The target is the regulatory protein RecX from Veillonellaceae, possibly a single domain of it. The site is a patch of helices and loops with hydrophobic side chains among polar and charged ones. All structures and binding effects here are computed, and none is measured.

Target sequence: MDYREAYEKALQLLNVRFLSEGELKAKLRRRGVDDDVLKDVVAALEGEHFLDDQRLARDVYRYYARKGQYGHLYIVNRLRRRCLPVPEDVERPDEYALAGNLVKRKFSYRADEARKAARFLQYRGFSPSVIRDVLEDFTVH

Starting nanobody: EVQLVESGGGVVQPGGSLRLSCVASRITSSSNIMAWYRQTPGNQRDWLATINNGGNTMYADSVKGRFTVSRDNAKNTVYLQMNSLRPEDTALYYCRDQTTFYWGQGTLVTVSS

The two are predicted to dock like this:
């Protein structure tokens, strides 16, 4: 696949969803595009604003943060799966407030539910210190 | 031949809003990635926003939160909703077909008190 064919294929892929550089390279390599051609295609797409991993990472981070259901660790995992950096210039979720609200809606604050609540929060990527602080409200029974 | 026609430009006070339109006169069977740019005299065109056929969007930091790009594929039209306009947004606004590199003629936006 020459440069022009690879570039046109890249635009077709980006027309479905914006991709990270890593995601786009992987898809084009599977189609038999050589690394020298990949380098040139990626450079062109970056200059034309079709690829921008920092911008995409910020957008993805903000998307999950705005859902109000996830801690930072969950979002980092989602970024890593997409070959994206962790952005430094985004507002992190208020994990204590979010975790507290989620627990308030789903659990009765009984001591026998504390382990379930901890696993629920851990799966959603809340930090261990936040989980510990939120669970201090659970009584022993 | 594909032609792109921008419209909706005009004069507006700071803090005001405008909605720009970009109509394609002909579209090939290929899906198009569309973008908005603006240009002030003596400067290069600045990229503002991009929208793909699936409705995914990207924005330049200078306009994020104030401008929204959208599309109506049934009408072959792309829109730029501009809110909280500032004097520095005064420019000639262009749409561009990124897949085939066609440009529109531009529509002038003037933000002044």
């Amino acid at each position: 696949m020459d440069y022009r064919e690879a570039y046109e294929k890249a635009l077709q892929l980006l027309n479905v969803r914006f991709l990270s550089e890593g995601e786009l390279k992987a898809k084009l390599r599977r189609r038999g595009v050589d690394d020298d051609v990949l380098k040139d295609v990626v450079a062109a797409l970056e200059g034309e604003h079709f690829l921008d991993d920092q911008r995409l990472a910020r957008d993805v981070y903000r998307y999950y943060a705005r859902k109000g259901q996830y801690g930072h660790l969950y979002i980092v995992n989602r970024l890593r799966r997409r070959c994206l950096p962790v952005p430094e210039d985004v507002e992190r979720p208020d994990e204590y407030a979010l975790a507290g609200n989620l627990v308030k809606r789903k659990f009765s604050y009984r001591a026998d539910e504390a382990r379930k609540a901890a696993r629920f929060l851990q799966y959603r990527g809340f930090s261990p210190s936040v989980i510990r602080d939120v669970l201090e409200d659970f009584t022993v029974h | 031949e594909v032609q792109l026609v921008e419209s909706g430009g005009g004069v507006v006070q700071p803090g005001g809003s405008l909605r720009l339109s970009c109509v394609a006169s002909r579209i090939t069977s290929s899906s198009n990635i569309m973008a908005w740019y603006r240009q002030t005299p003596g400067n290069q065109r600045d990229w503002l926003a991009t929208i793909n056929n699936g409705g995914n969007t990207m924005y330049a930091d200078s306009v994020k939160g104030r401008f929204t790009v959208s599309r109506d594929n049934a009408k072959n039209t792309v829109y730029l909703q501009m809110n909280s306009l500032r004097p520095e947004d005064t420019a000639l606004y262009y749409c561009r077909d990124q897949t085939t590199f066609y440009w529109g003629q531009g529509t002038l936006v003037t933000v002044s008190s």

Numbering runs sequentially along each chain, without an antibody scheme. Replacements are always in the binder, and target residues are marked as such. Each mutant is made from and compared with the template, the best design so far.

## Mutant 1

Problem: The backbone of S31 (CDR1) hydrogen-bonds to target N15, and F101 (CDR3) grazes target Y7 and E48. Is binding preserved in S31→T/F101→W?

Solution: Yes, predicted binding is essentially preserved, and the template stays. Neither new residue keeps a steady contact, but M58 meets target R55 and R96 forms a salt bridge with target E48, perhaps compensating.

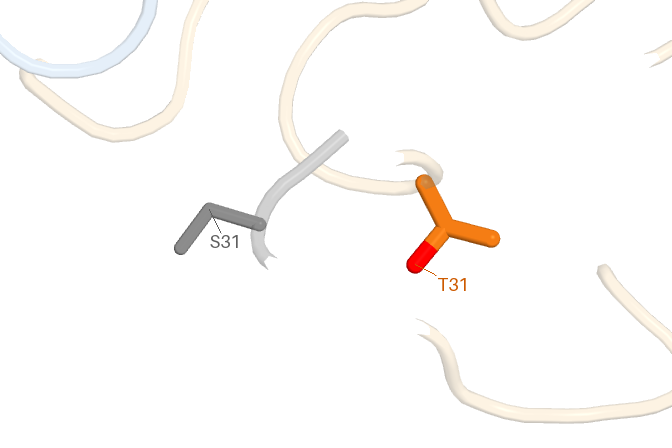
S31→T with no target residue nearby; close-ups show old side chains gray, new ones orange and target residues blue. Throughout, dashed lines are the polar contacts of just the one model drawn; only those that persist from model to model count as bonds in the text.

## Mutant 2

Problem: I33 (CDR1) rests against target L14, N15 and F50. N52 (CDR2) hydrogen-bonds to the target L14 backbone and touches target N15 and F18. Is I33→L/N52→E worth making?

Solution: Probably not; binding is predicted to fall. No reliable pose emerges. Glutamate may be too long and charged for a site suited to a small amide.

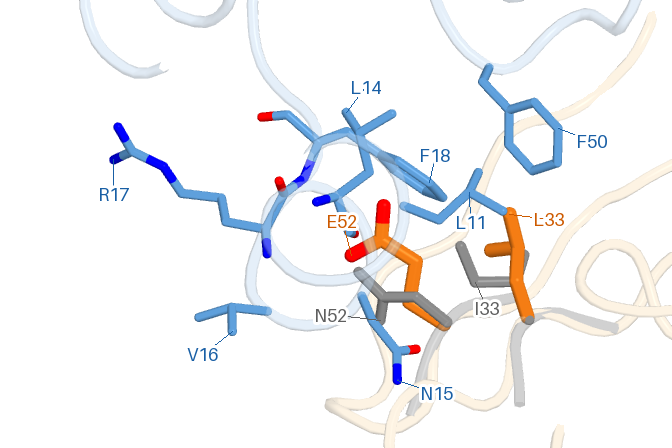
I33→L/N52→E overlaid near target L14, N15, F18 and F50.

## Mutant 3

Problem: T50 (CDR2) lies against target F18. Would T50→R leave binding unaffected?

Solution: No, predicted binding drops, and the binder cannot be placed with confidence. A long, charged side chain probably fits poorly beside this aromatic ring.

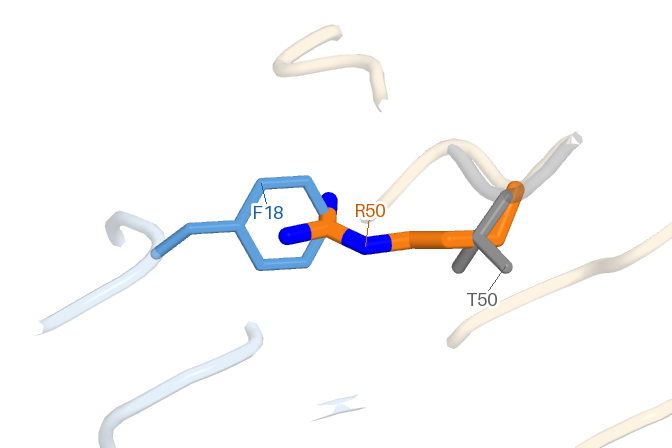
T50→R overlaid near target F18.

## Mutant 4

Problem: In CDR2, N52 bonds to the target L14 backbone, and N53 makes a backbone hydrogen bond with target N15. Does N52→I/N53→S preserve binding?

Solution: No, predicted binding is reduced. The pose is uncertain. Isoleucine cannot supply the side-chain hydrogen bond of N52, though serine may share the blame.

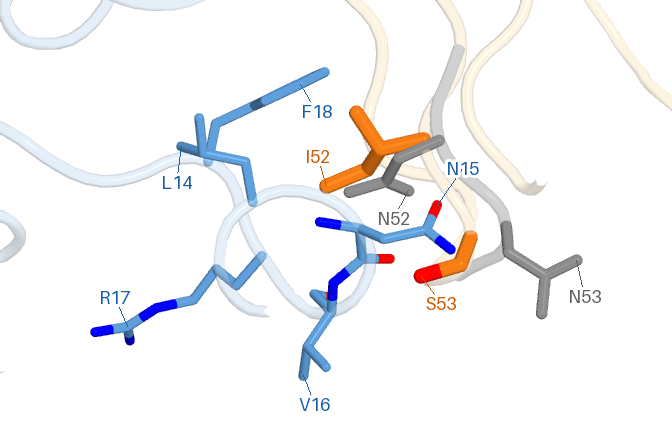
N52→I/N53→S overlaid near target L14, N15 and F18.

## Mutant 5

Problem: S31 bonds to target N15, and N52 to the target L14 backbone. Is S31→R/N52→D worthwhile?

Solution: Probably not; weaker binding is expected. No dependable pose is found. Aspartate keeps asparagine's shape but cannot donate to a backbone carbonyl, and the bulky arginine may also interfere.

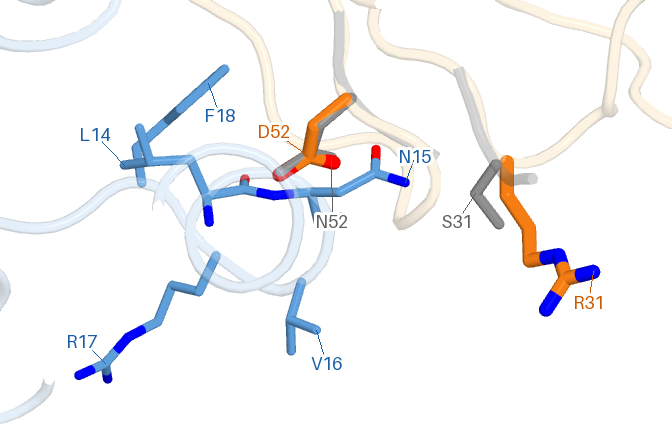
S31→R/N52→D overlaid near target L14, N15 and F18.

## Mutant 6

Problem: T50 and N56, both in CDR2, touch target F18. Would binding be unaffected by T50→L/N56→Q?

Solution: No, predicted binding rises sharply, and this becomes the template. L50 contacts both target F18 and F50. Q56 lies against target R17 and F18 and hydrogen-bonds to the latter's backbone, while M58 gains target R55. Better hydrophobic coverage and a longer polar reach may both contribute.

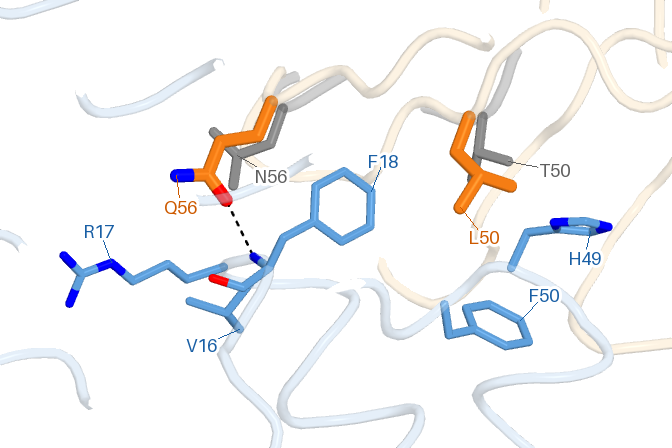
T50→L/N56→Q beside target R17, F18 and F50.

## Mutant 7

Problem: N32 (CDR1) only brushes target N15. Is binding preserved in N32→F?

Solution: No, it is predicted to decline. The ring makes little contact. N53 gains packing with target N15, but framework D61 loses its salt bridge to target R58, suggesting a shifted fit.

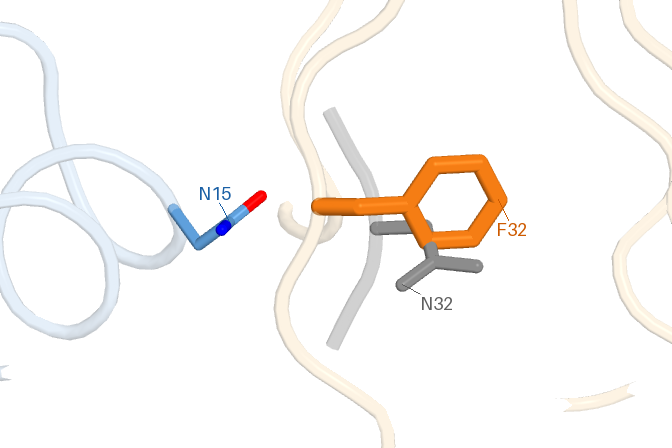
N32→F beside target N15.

## Mutant 8

Problem: S31 bonds through its backbone to target N15, and I33 contacts target L14, N15 and F50. Is S31→V/I33→F worth trying?

Solution: Probably, yes. A gain in binding is predicted, and both replacements join the template. V31 sits against target L11, Q12 and N15, while F33 adds target L11 and F18 to its contacts. N52 gains a bond to the target N15 backbone, although N53, G54 and Q56 each lose a backbone hydrogen bond. Broader hydrophobic packing seems to outweigh those losses.

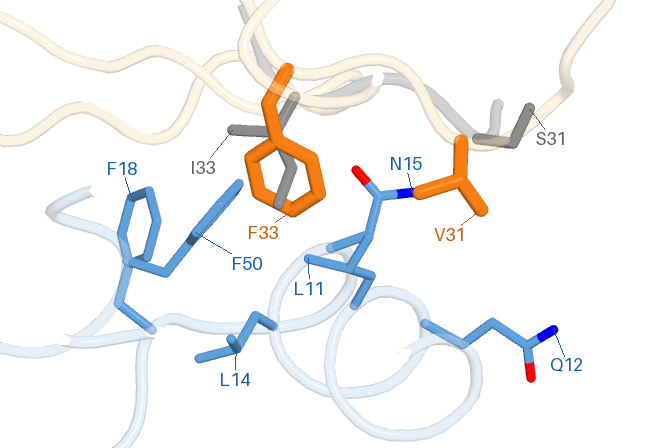
S31→V/I33→F beside target L11, Q12, L14, N15, F18 and F50.

## Mutant 9

Problem: V31 touches target L11, Q12 and N15, and N52 bonds to the backbone of target L14 and N15. Would V31→Q/N52→M leave binding unchanged?

Solution: No, predicted binding drops steeply, with no trustworthy pose. Methionine cannot reproduce those bonds, and glutamine probably suits the target leucine less well than valine.

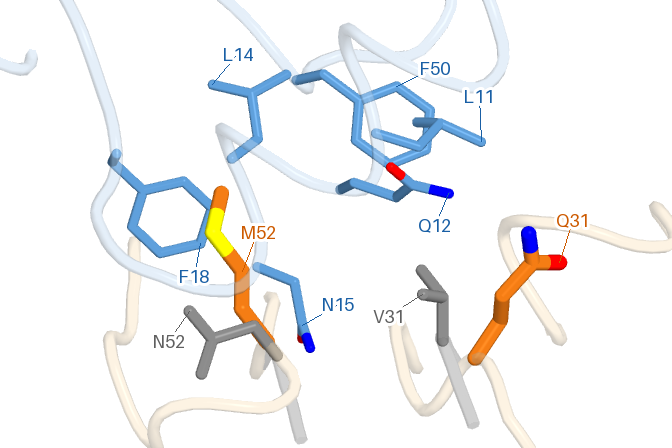
V31→Q/N52→M overlaid near target L11, Q12, L14 and N15.

## Mutant 10

Problem: G54 (CDR2) grazes target N15. Does binding hold up in G54→P?

Solution: No, predicted binding is reduced. Proline makes only slight contact. M58 gains target R55, but Y59 loses its bond to that residue, and Q98 and F101 lose target E48. A stiffer loop may tilt the binder.

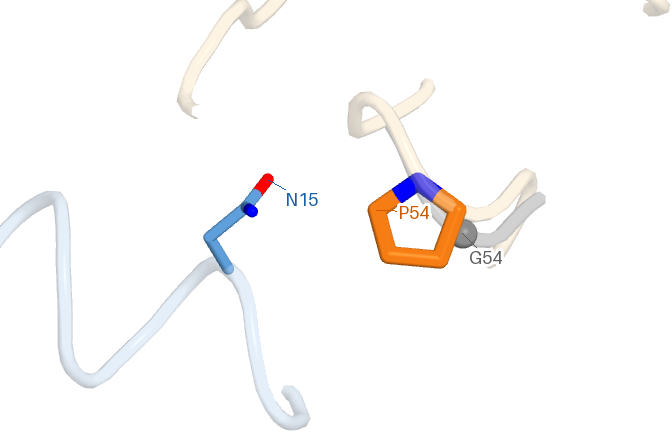
G54→P beside target N15.

## Mutant 11

Problem: N52 bonds to the backbone of target L14 and N15, and the backbone of Y59 (CDR2) bonds to target R55. Is N52→H/Y59→Q worth making?

Solution: Probably not; a large loss in binding is predicted. Q59 keeps its bond, whereas H52 touches target N15 but forms neither of asparagine's. That points toward position 52, without isolating it.

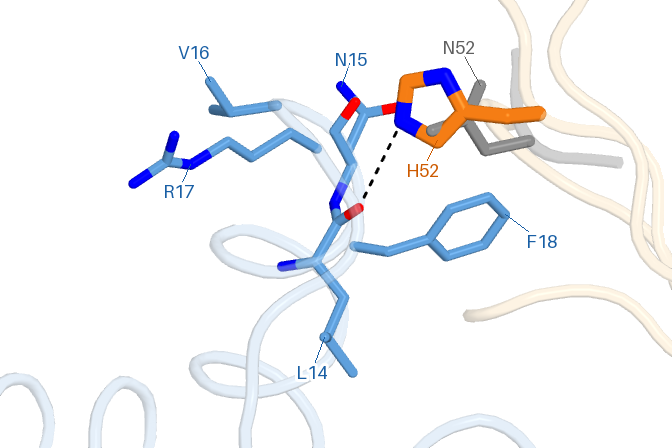
N52→H beside target L14, N15 and F18.

## Mutant 12

Problem: N53 makes a backbone hydrogen bond with target N15. Q98 (CDR3) bonds to the target E48 backbone and touches target F50. Would N53→D/Q98→D leave binding unaffected?

Solution: No, predicted binding falls greatly, and the placement is unreliable. D98 would lose a hydrogen-bond donor and bring negative charge near the target glutamate, though D53 may also matter.

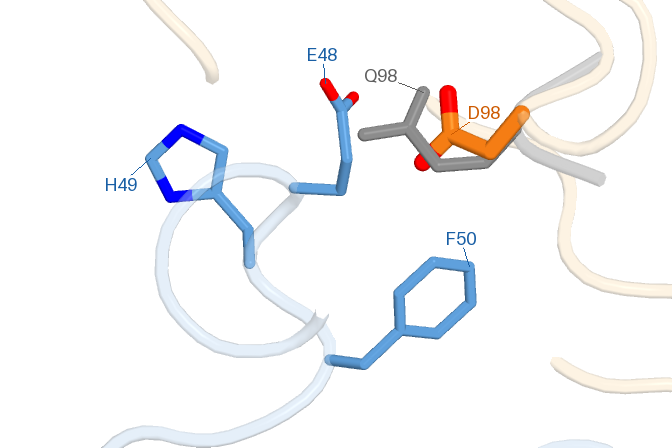
Q98→D overlaid near target E48, H49 and F50.

## Mutant 13

Problem: M58 (CDR2) rests on target F18 and F50. Is binding preserved in M58→I?

Solution: Preserved and improved, by prediction, so I58 enters the template. It touches only target F18. Q56 gains a bond to the target V16 backbone, while Y59 loses its bond to target R55. The contacts do not clearly explain the gain; a less flexible side chain may help.

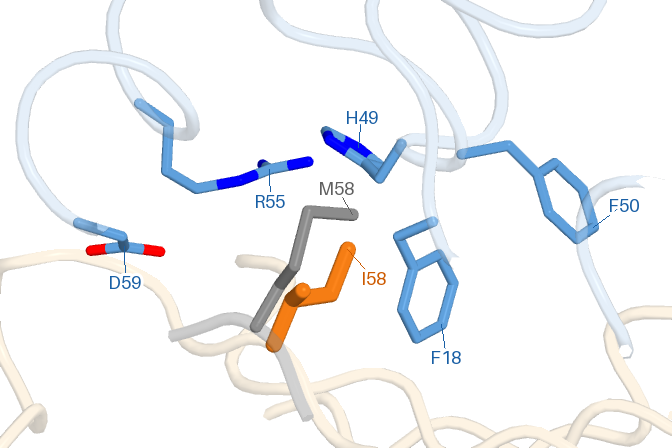
M58→I beside target F18, F50 and R55.

## Mutant 14

Problem: F33 contacts target L11, L14, N15, F18 and F50, while T99 (CDR3) brushes target L11. Is F33→H/T99→A worthwhile?

Solution: Probably not; binding is expected to be much weaker. No convincing pose appears. A smaller, polar ring likely suits this hydrophobic cluster poorly, though the alanine's effect cannot be separated.

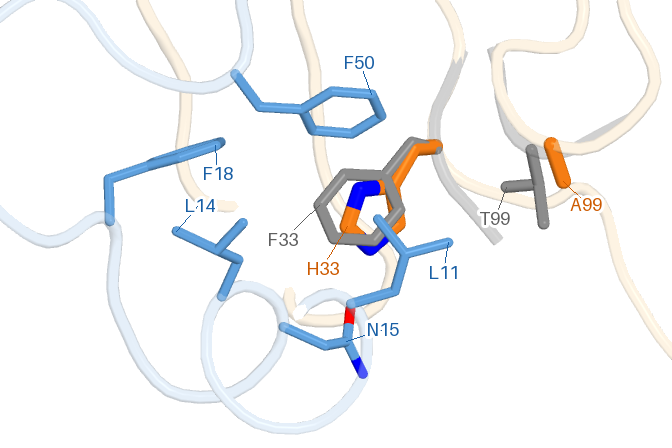
F33→H/T99→A overlaid near target L11, L14, F18 and F50.

## Mutant 15

Problem: S30 (CDR1) grazes target N15, and F33 lies in the target's hydrophobic cluster. Would binding be unaffected by S30→Y/F33→Y?

Solution: No, a large drop is predicted. Y30 finds no steady partner. Y33 bonds to the backbone of target L11 and N15 but loses target L14. The new bonds may not repay the cost of burying a hydroxyl, or Y30 may disturb the loop.

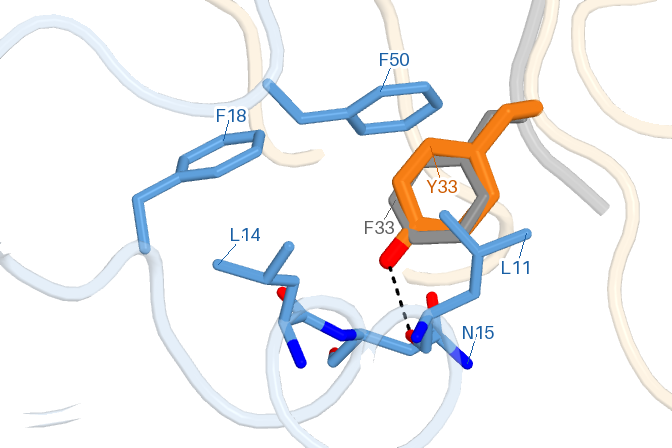
F33→Y beside target L11, L14, N15, F18 and F50.

## Mutant 16

Problem: F33 lies among the target's leucines and phenylalanines, while Q56 bonds to the target V16 backbone and touches target F18. Does F33→L/Q56→M preserve binding?

Solution: No, predicted binding is greatly reduced, and the pose is unresolved. Leucine probably covers less of the cluster, and methionine cannot replace glutamine's bond.

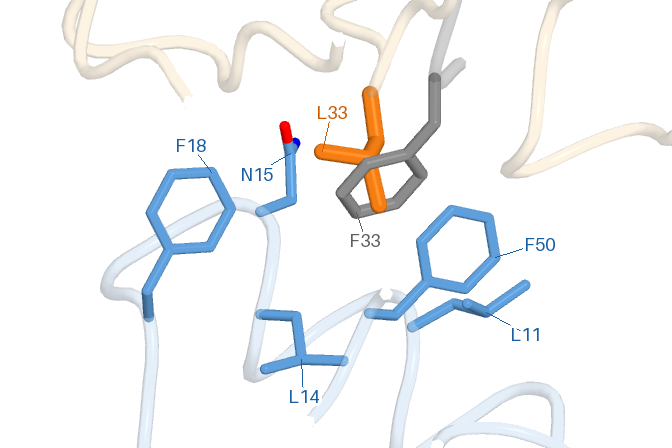
F33→L overlaid near target L11, L14, F18 and F50.

## Mutant 17

Problem: V31 contacts target L11, Q12 and N15, and Q56 engages target V16 and F18. Is V31→Q/Q56→F worth trying?

Solution: Probably not; binding is predicted to fall sharply. Q31 keeps target Q12 and bonds to target N15 but loses target L11. F56 only skims the target loop, and N52 loses target F18. Polar and nonpolar groups seem to have traded places unfavorably.

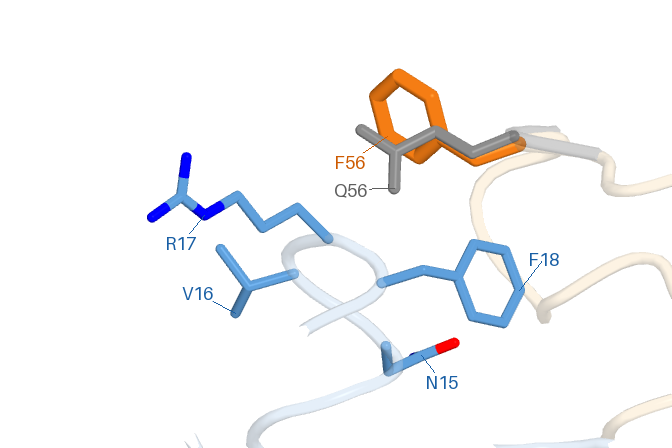
Q56→F beside target N15, V16 and F18.

## Mutant 18

Problem: V31 rests against target L11, Q12 and N15, and Y59 now only brushes target R55. Would V31→I/Y59→P leave binding unaffected?

Solution: No, predicted binding is far lower. I31 keeps valine's partners, P59 still grazes target R55, and I58 gains contact with it. These contacts do not explain the loss; proline may distort the strand.

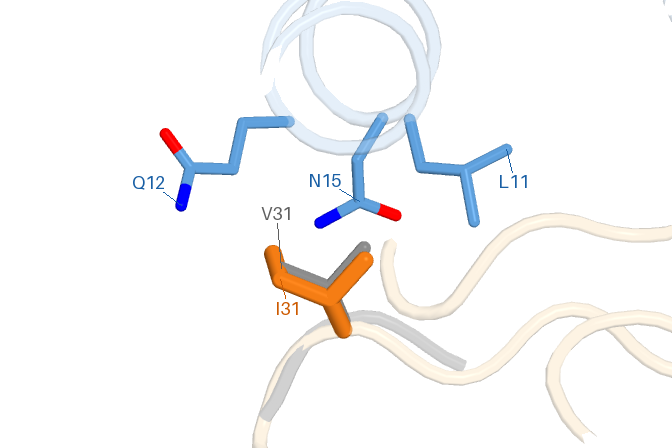
V31→I beside target L11, Q12 and N15.

## What the target wants

The best design is mutant 13, carrying S31→V/I33→F/T50→L/N56→Q/M58→I. It has a confidently modelled interface and is predicted to bind far better than the start.

Final sequence: EVQLVESGGGVVQPGGSLRLSCVASRITSSVNFMAWYRQTPGNQRDWLALINNGGQTIYADSVKGRFTVSRDNAKNTVYLQMNSLRPEDTALYYCRDQTTFYWGQGTLVTVSS

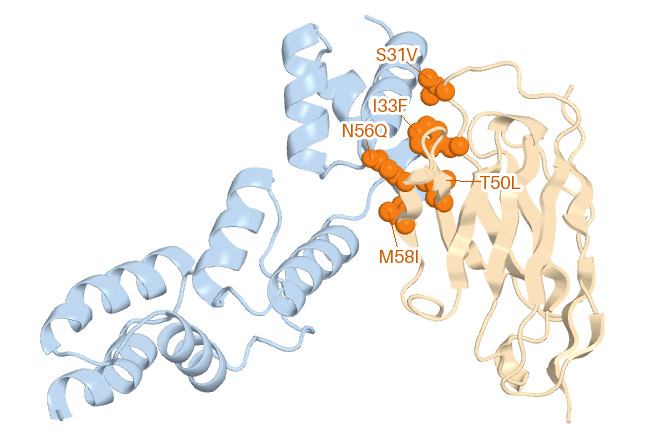
The final complex, with the target pale blue, the binder pale orange and changed side chains as orange spheres.

The predictions favor hydrophobic coverage of target L11, L14, F18 and F50: a small branched residue at binder position 31, phenylalanine at 33, and aliphatic residues at 50 and 58. Of these gains, only I58 is tested alone.

They also favor neutral amides against the target backbone, with N52 reaching target L14 and N15, Q56 reaching target V16, and Q98 reaching target E48. Every mutant replacing N52 fares worse, though each carries a second replacement. Around this core, the model retains N53 at target N15, framework W47 against target H49 and R55, and salt bridges from D61, K64 and R96 to target R58, D59 and E48, respectively.

The predictions disfavor arginine at binder position 50, phenylalanine at 32 and proline at 54. Less certainly, since these changes come in pairs, they disfavor polar rings or leucine at 33, glutamine at 31, hydrophobic residues at 56, proline at 59 and acidic residues at 52, 53 or 98.